Scientist: A tryptophan on a helix, with lysine and arginine nearby, marks this site on Type-4 uracil-DNA glycosylase. The target sequence is MVQAKHFVAITEDVKNYLRFLNETTGCHGFDCSEKSLDLIKNWGKKETPARIRKQASDRDQRYISDRSRKQASDKTLYPPDERRRIVLPKTLGAIRTDLGDCHRCKLFKGRKNIVFGAGNPRAQLVFVGEGPGYDEDQAGEPFVGEAGQLLTKIIQAMKLTREDIYICNIIKCRPPGNRDPEPDEIKACSPFLKRQLEAIKPDFICALGTFAAQSLLGTEKPISELRGRFYDYMDMKVMPTFHPEYLLRYPQKKRDVWEDVQKLMKSLGIN

The starting design, a 74-residue minibinder, is MSKISQLMNQMIDVLDQIIEDTNDFMNAYDFLKDGGDNNKDSIQKLKKKYRKQIEELFKELGRLYKELIEEIKK

The predicted pose of the binder on its target:
């Protein structure tokens, strides 16, 4: 770790000198540290032909695809008053407004804040956890406590940031004493999760822990039997894996989560 | 854009990739490091993968540097 941080710092130094020279049009004033110049001079001593850059086409494909799909045509939501025809408001904002100061299950009595979800409303990948803990309830944000910090490390290990993905839970209100959610609470809240997923239209869902996996997949199987394989949910693929809270107690299970998320990365085109 | 400027931009792109790959290694390592002996094989595979990738990028950087020096001498 320390050696890798020093390596990054040296490489940044070399990069910044090259950028400076290129931007000033004064190619004659190349001014790198002597250590950086020595590294550059020695790198090509026994060089083979350069065939490394075949991956440039992946960037071009991403740019074209993103550009053609970003038009504002989605501003035309469903017509008003179509709720009687089972058509509900379809944006995350409209869903949050419809949820309101929710009293649909008994969890409203003990919560401080509703934890709706956070992240990219157009994410390709959504993480679905169980429900808010103490820190999440205080902040009104998903996965901000110790388990949430570990989830951030998982996302970073996947070469993603929280701004690239969306995070939400099966239930949106903290249970008293952080108990597991009860079936009637899940039943009352889960329609809003389904609507959030329909609004985001991700390609992939990462289900974090037993309750999230069972709720999405309609099964009673434990997470240990479900994890590591893709399942179908509404034109989406679900990868169940261990909840980050479980990894805080059993860090040896990080290997299993690493295997699971590498399958997600491969399917997302992340090498 | 001059040939010298094109080569400098290509070298900058390679250095950006080296930094990105190094940061990606550090993020994955940071997640795995606390898992004890169960994570050893995963960490070793990670080290081998990124070492190979970064070595290939340094070879490309060296090739571009040689072209740049030759172009400057013109």
């Amino acid at each position: 770790m320390v050696q890798a941080k020093h390596f990054v710092a040296i490489t940044e130094d070399v990069k910044n000198y090259l950028r400076f020279l290129n931007e000033t049009t004064g190619c004659h004033g190349f001014d790198c540290s002597e250590k950086s110049l020595d590294l550059i001079k020695n790198w090509g001593k026994k060089e083979t032909p350069a065939r490394i850059r075949k991956q440039a086409s992946d960037r071009d494909q991403r740019y074209i695809s993103d550009r053609s799909r970003k038009q504002a045509s989605d501003k035309t939501l469903y017509p008003p008053d179509e709720r009687r025809r089972i058509v509900l408001p379809k944006t995350l904002g409209a869903i949050r407004t419809d949820l309101g100061d929710c009293h649909r299950c008994k969890l409203f009595k003990g919560r401080k804040n509703i934890v709706f979800g956070a992240g990219n409303p157009r994410a390709q990948l959504v993480f679905v956890g169980e429900g808010p803990g103490y820190d999440e309830d205080q902040a009104g944000e998903p996965f901000v406590g110790e388990a949430g910090q570990l989830l951030t490390k998982i996302i970073q290990a996947m070469k993603l940031t929280r701004e690239d993905i969306y995070i939400c839970n099966i239930i949106k209100c903290r249970p008293p004493g952080n108990r597991d959610p009860e079936p009637d609470e899940i039943k009352a809240c889960s329609p809003f999760l389904k609507r959030q997923l329909e609004a985001i239209k991700p390609d992939f869902i990462c289900a974090l822990g037993t309750f999230a996996a069972q709720s999405l997949l309609g099964t009673e199987k434990p997470i240990s039997e479900l994890r590591g394989r893709f399942y179908d949910y509404m034109d989406m693929k679900v990868m169940p894996t261990f909840h980050p809270e479980y990894l805080l107690r059993y860090p040896q299970k990080k290997r299993d989560v690493w295997e699971d998320v590498q399958k997600l990365m491969k399917s997302l085109g992340i090498n | 854009m001059s040939k010298i400027s094109q080569l400098m931009n290509q070298m900058i792109d390679v250095l950006d990739q080296i930094i990105e790959d190094t940061n990606d290694f550090m993020n994955a390592y940071d997640f795995l490091k606390d898992g004890g002996d169960n994570n050893k094989d995963s960490i070793q595979k990670l080290k081998k993968k990124y070492r190979k990738q970064i070595e290939e990028l340094f070879k490309e950087l060296g090739r571009l540097y040689k072209e740049l020096i030759e172009e400057i001498k013109k």

Colleague: All structures and outcomes here are computed, not measured, and each change in binding reflects how a structure prediction model scores that variant's interface.

Scientist: What happens when the binder takes the mutations K49N, F58L and G62R?

Colleague: Binder Lys49 hydrogen-bonds to the backbone of target Asn271 and sits near the like-charged target Lys159. Binder Phe58 rests against target Phe7, while Gly62 has no steady partner. The candidate is level with the start by the score, so the start remains the running best. None of the new residues holds a contact, the pose shifts, and binder Tyr50 loses its hydrogen bond to Lys159. Relief of charge repulsion may offset those losses.

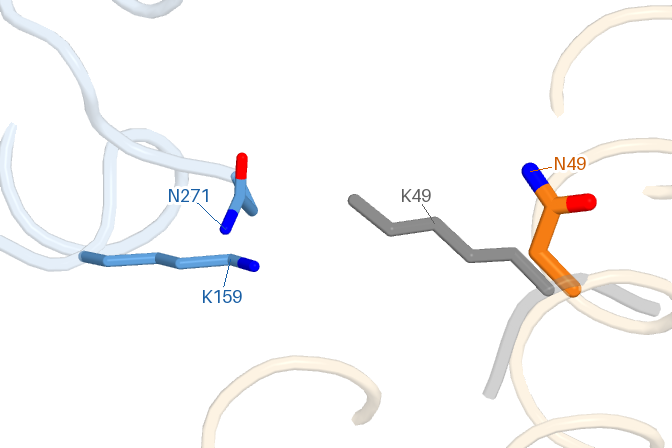
K49N is shown with the old side chain gray, the new one orange, and target Lys159 and Asn271 blue. Here and below, any dashes link polar atoms that lie close in one sampled model; the description keeps to bonds found in a majority of the models.

Scientist: What about E60L?

Colleague: Binder Glu60, on the second helix, has no lasting target contact. The score is essentially unchanged. Leucine reaches target Thr48 in a shifted pose, apparently too small a gain to matter.

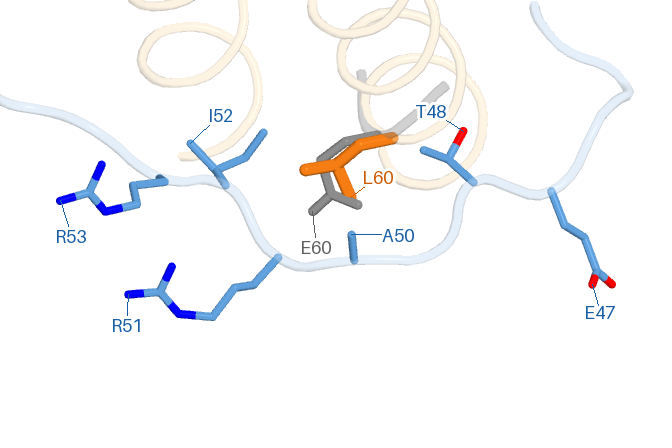
E60L is shown near target Glu47, Thr48 and Arg51.

Scientist: And M26V?

Colleague: Binder Met26, on the first helix, lies against target Met1 and Ala4. This candidate ties with the running best. Valine meets target Lys5 instead, the binder moves, and its Asp30 loses a salt bridge to target Lys153. Neither the long side chain nor that bridge seems essential.

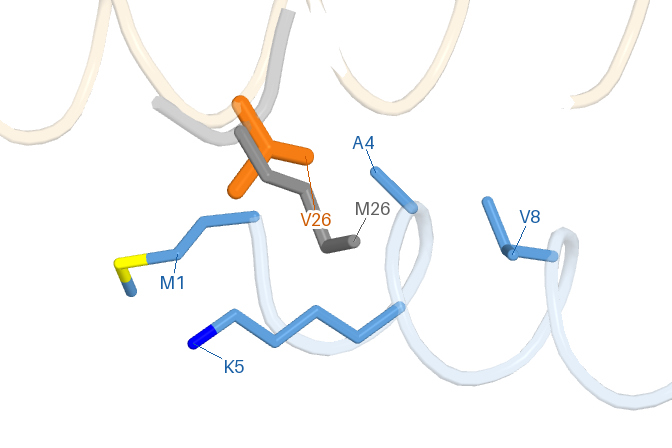
M26V is shown beside target Met1, Ala4 and Lys5.

Scientist: How do F31L, N38S and E56Q fare together?

Colleague: Binder Phe31 nestles among target Leu150, Ile154, Leu247, Lys254, Val257 and the tryptophan, Trp258, with a backbone hydrogen bond to Lys254. Binder Asn38 touches target Gln252, and Glu56 has no regular partner. The candidate is far inferior by the score, and the binder cannot be placed reliably. Leucine may underfill the hydrophobic pocket, though the mutations are not separated here.

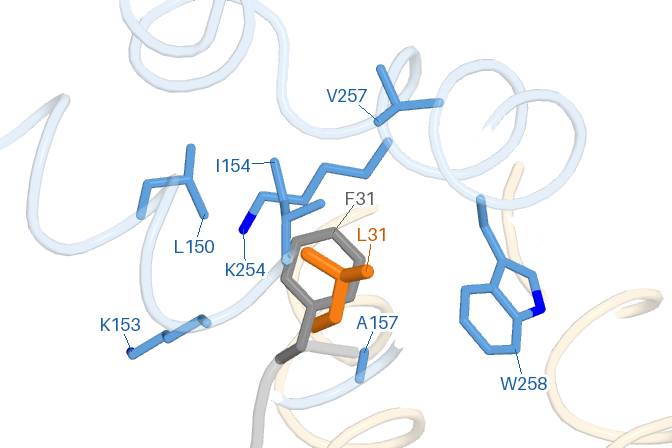
F31L is shown with target Leu150, Ile154 and Trp258.

Scientist: What does F31R do alone?

Colleague: It replaces the same pocket-bound ring, and by the score it is far inferior. No dependable pose emerges. This time the loss belongs to position 31, probably because burying a charged group among nonpolar side chains is costly.

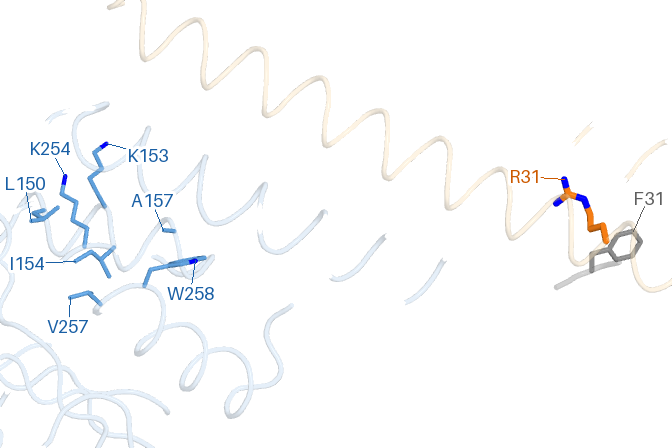
F31R is shown with target Ile154, Val257 and Trp258.

Scientist: What comes of N39Q, I54W and Y65V?

Colleague: On the binder's second helix, Asn39 hydrogen-bonds to the backbone of target Arg255, Ile54 grazes target Phe7, and Tyr65 leans on target Ile40. The result is comparable to the running best. In a shifted pose, Gln39 touches Arg255 and bonds to the backbone of target Pro251, while Trp54 and Val65 find no steady partners. Binder Met8 picks up target Leu18, so gains and losses may cancel.

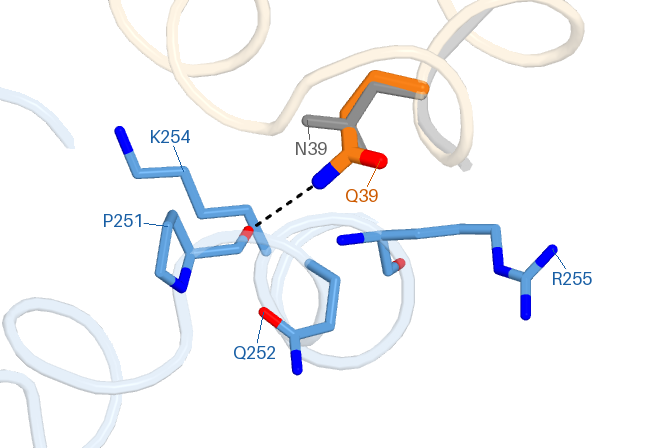
N39Q is shown near target Pro251 and Arg255.

Scientist: And D16I, F31L and S42Q?

Colleague: Binder Asp16 forms a salt bridge with target Lys15, Phe31 fills the pocket, and Ser42 brushes target Arg255 and Trp258. This combination is far inferior by the score, with no trustworthy pose. Both candidates containing F31L fall sharply, which casts suspicion on losing the ring, although removing the salt bridge could contribute.

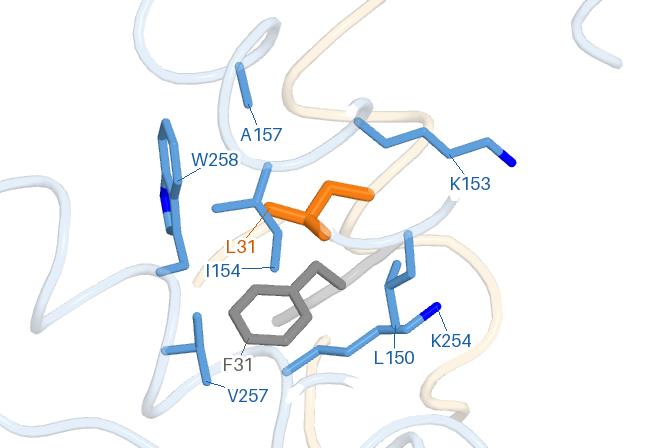
F31L is shown among target Leu150, Lys254 and Trp258.

Scientist: How does L46I compare?

Colleague: Binder Leu46 only skims target Trp258. The score stays about the same. Isoleucine sits more fully against the tryptophan as the pose adjusts, but exchanging similar hydrophobic groups seems to add little.

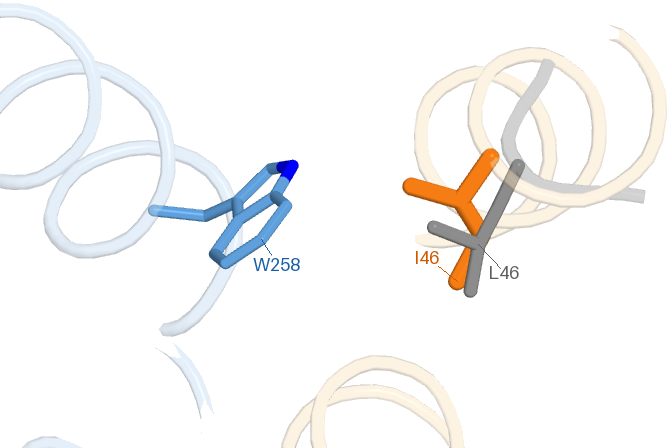
L46I is shown beside target Trp258.

Scientist: What about M8S, I12V and L46R?

Colleague: Binder Met8 contacts target Leu21 and Asn22, Ile12 covers target Leu18 and Arg19, and Leu46 borders target Trp258. By the score, the candidate is far inferior. Its placement is too uncertain to read contacts from. Smaller side chains may strip packing from the first helix, or arginine may be unwelcome near the target's basic residues.

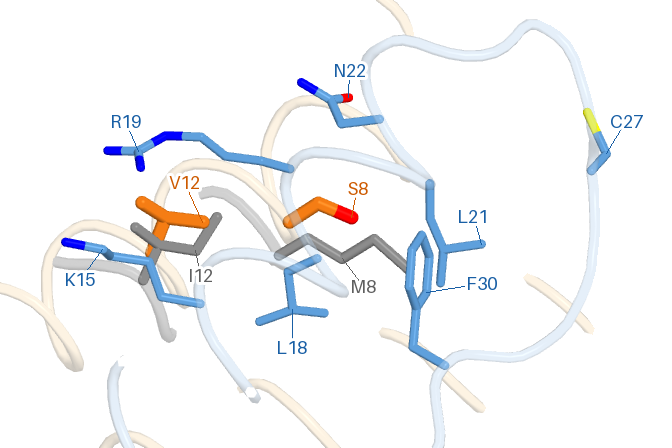
M8S and I12V are shown with target Leu18, Arg19, Leu21 and Asn22.

Scientist: What follows from I18L, G62R and Y65I?

Colleague: Binder Ile18 sits against target Phe7 and Thr11, Gly62 lacks a partner, and Tyr65 meets target Ile40. The candidate is on a par with the running best. The pose shifts, Leu18 hardly reaches those neighbours, Arg62 stays unengaged, and Ile65 finds target Trp43. Binder Tyr50 loses its bond to target Lys159. The new tryptophan contact may make up for looser packing elsewhere.

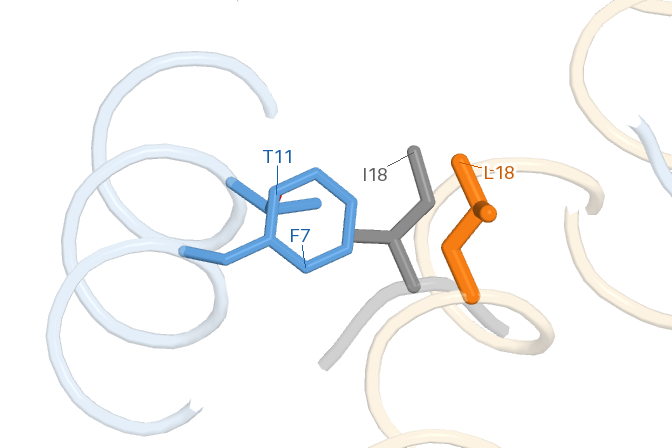
I18L is shown beside target Phe7 and Thr11.

Scientist: And E20L?

Colleague: Binder Glu20 makes glancing contact with target Arg59. The score hardly moves, so the start is still the running best. The pose shifts and leucine holds no contact, suggesting a peripheral position.

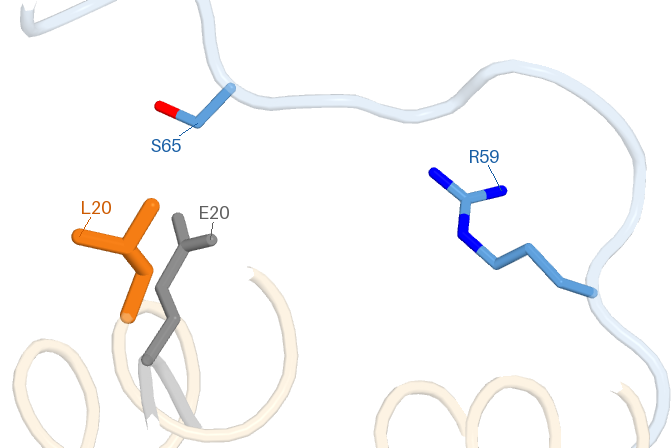
E20L is shown near target Arg59 and Ser65.

Scientist: How do I18M, N38D and L61Y do?

Colleague: Binder Ile18 touches target Phe7 and Thr11, Asn38 touches target Gln252, and Leu61 has no stable contact. This candidate is superior by the score and becomes the running best, carrying all three mutations forward. In a shifted pose, Met18 spans target Phe7 and Trp43, Asp38 keeps Gln252, and Tyr61 lies against Trp43 while hydrogen-bonding to the backbone of target Ile40.

Binder Leu15 also gains Trp43 and binder Leu32 gains target Lys254, though the bond from binder Tyr50 to target Lys159 goes. Enclosing Trp43 and adding a tyrosine hydroxyl plausibly help, but no single mutation can take the credit.

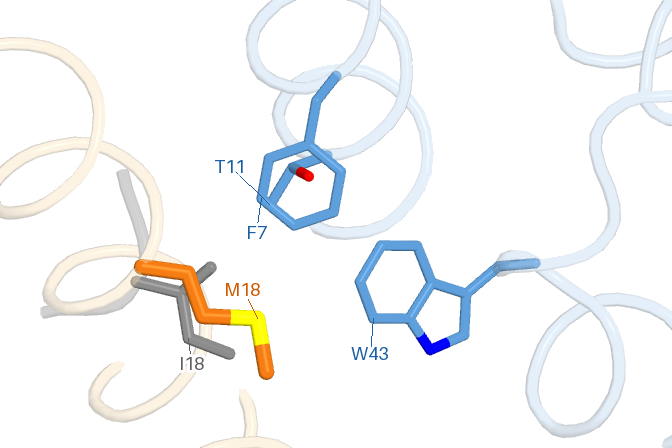
I18M is shown with target Phe7, Thr11 and Trp43.

Scientist: What does N39S do on that background?

Colleague: Binder Asn39 still bonds to the backbone of target Arg255. By the score, the serine version is superior, and it becomes the running best. Ser39 only brushes target Lys254 and Arg255. Elsewhere, binder Lys49 gains a hydrogen bond to target Asn271, Tyr61 settles against target Ile40, and Leu32 lets go of target Lys254. The local contacts do not explain the gain, though a smaller residue might let other parts seat better.

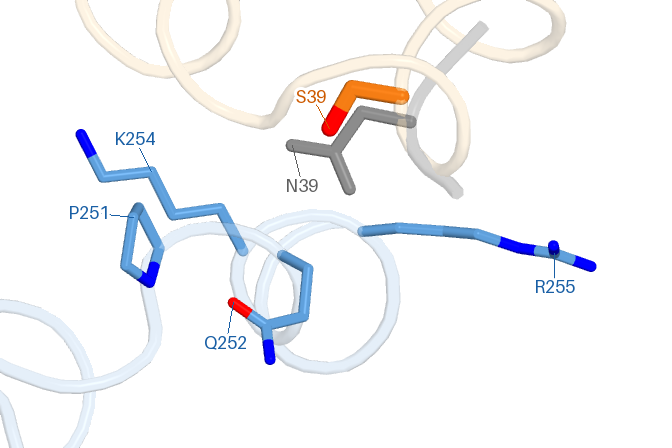
N39S is shown near target Lys254 and Arg255.

Scientist: What about M8L, D41P and S42P?

Colleague: Binder Met8 now contacts target Leu18, Leu21 and Asn22. Binder Asp41 has no steady partner, and Ser42 grazes target Arg255 and Trp258. The candidate is inferior by the score and is dropped. Leu8 trades Leu18 for target Phe30, Pro42 meets Arg255, and Pro41 stays unengaged.

The shifted binder gains further packing on target Phe30 and Lys153, but its Asp34 loses a salt bridge to target Lys254, its Asp38 leaves target Gln252, and its Ile19 leaves target Lys15. Proline lacks a backbone hydrogen-bond donor, so adjacent prolines may distort the second helix.

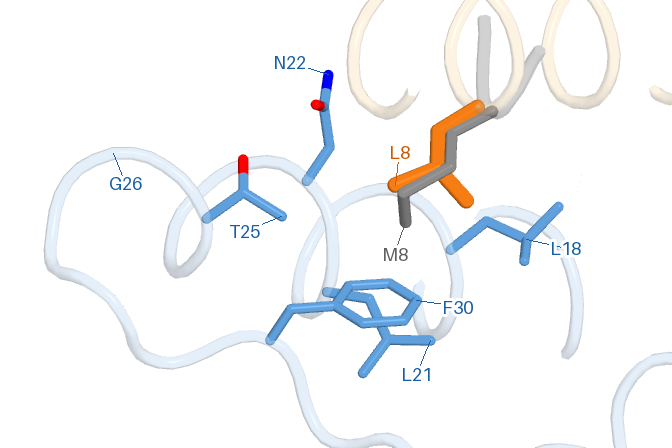
M8L is shown with target Leu18, Leu21, Asn22 and Phe30.

Scientist: And A28D?

Colleague: Binder Ala28 sits against target Trp258. The mutation leaves the design far inferior by the score, without a credible pose. A larger, charged side chain probably cannot fit or stay hydrated where the methyl group meets the ring.

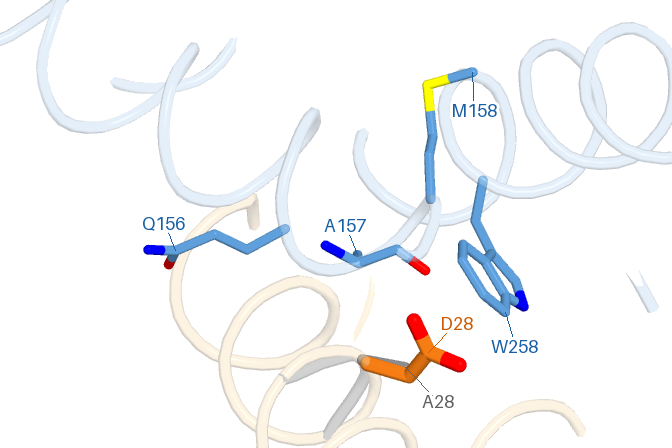
A28D, laid onto the earlier design's pose, is shown near target Gln156, Ala157 and Trp258.

Scientist: How does I54M fare?

Colleague: In the running best, binder Ile54 rests on target Phe7. The two designs score about equally. Methionine keeps Phe7 and also reaches target Ile52, so either hydrophobic residue appears adequate.

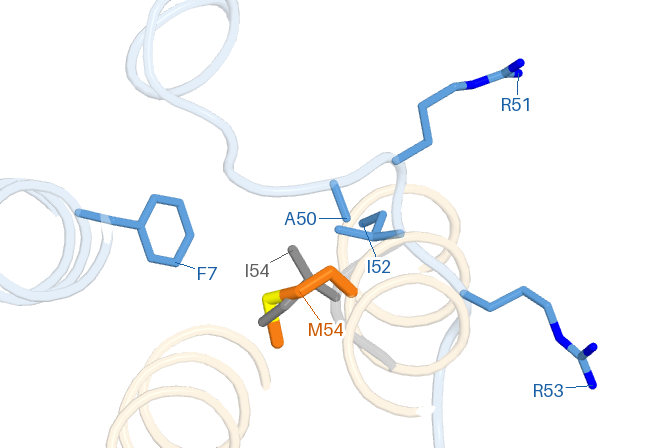
I54M is shown with target Phe7 and Ile52.

Scientist: What does M8L do by itself?

Colleague: Binder Met8 again starts against target Leu18, Leu21 and Asn22. The candidate is level by the score, and the running best stands. The pose shifts, with leucine keeping Leu21 and Asn22 and exchanging Leu18 for target Phe30. That tolerance points to one or both prolines as the likely cause of the earlier combination's decline.

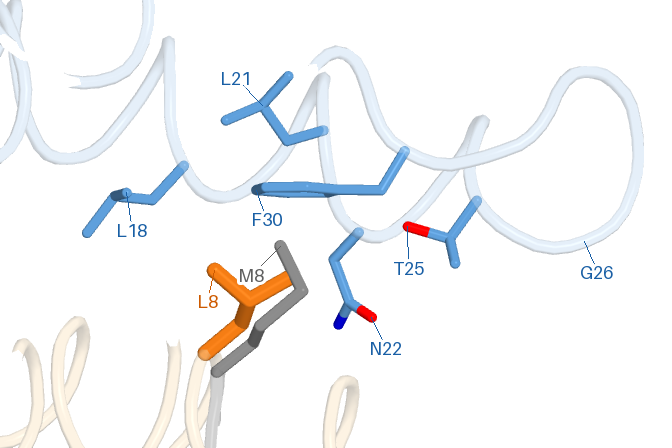
M8L is shown beside target Leu21, Asn22 and Phe30.

Scientist: Which design is best overall?

Colleague: The one carrying I18M, N38D, N39S and L61Y, which is superior to the start by the score and has a confidently predicted interface. Its sequence is MSKISQLMNQMIDVLDQMIEDTNDFMNAYDFLKDGGDDSKDSIQKLKKKYRKQIEELFKEYGRLYKELIEEIKK

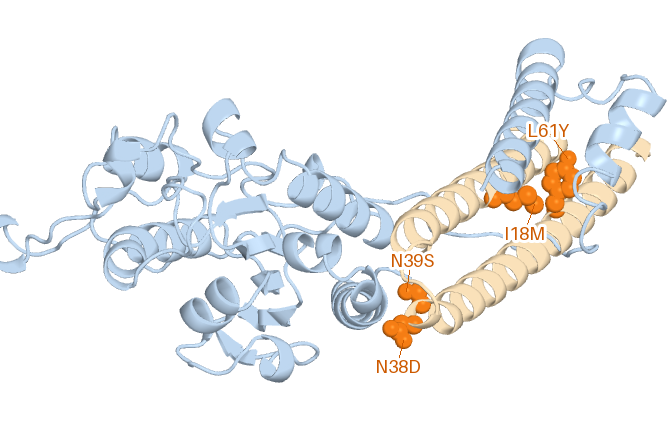
The final complex is shown with the target pale blue, the binder pale orange, and side chains that differ from the start as orange spheres.

Scientist: So what does this target want from a binder?

Colleague: The predictions favor phenylalanine at binder position 31, in the hydrophobic pocket beside target Trp258, and a small nonpolar residue at 28. Along the target's N-terminal helix, the best design keeps hydrophobic side chains at binder positions 8, 12, 15 and 19, with methionine or leucine serving at 8. Beside them, binder Ser5 and Asn9 bond to target Asn22, and binder Asp16 pairs with target Lys15, though none of these polar contacts is tested alone.

The predictions also favor binder Met18 and Tyr61 around target Phe7, Ile40 and Trp43, as a set with binder Asp38, and a small serine at 39. They argue against arginine at 31 and aspartate at 28 and, less directly, against leucine at 31, prolines at 41 and 42, and shrinking 8 and 12 while putting arginine at 46.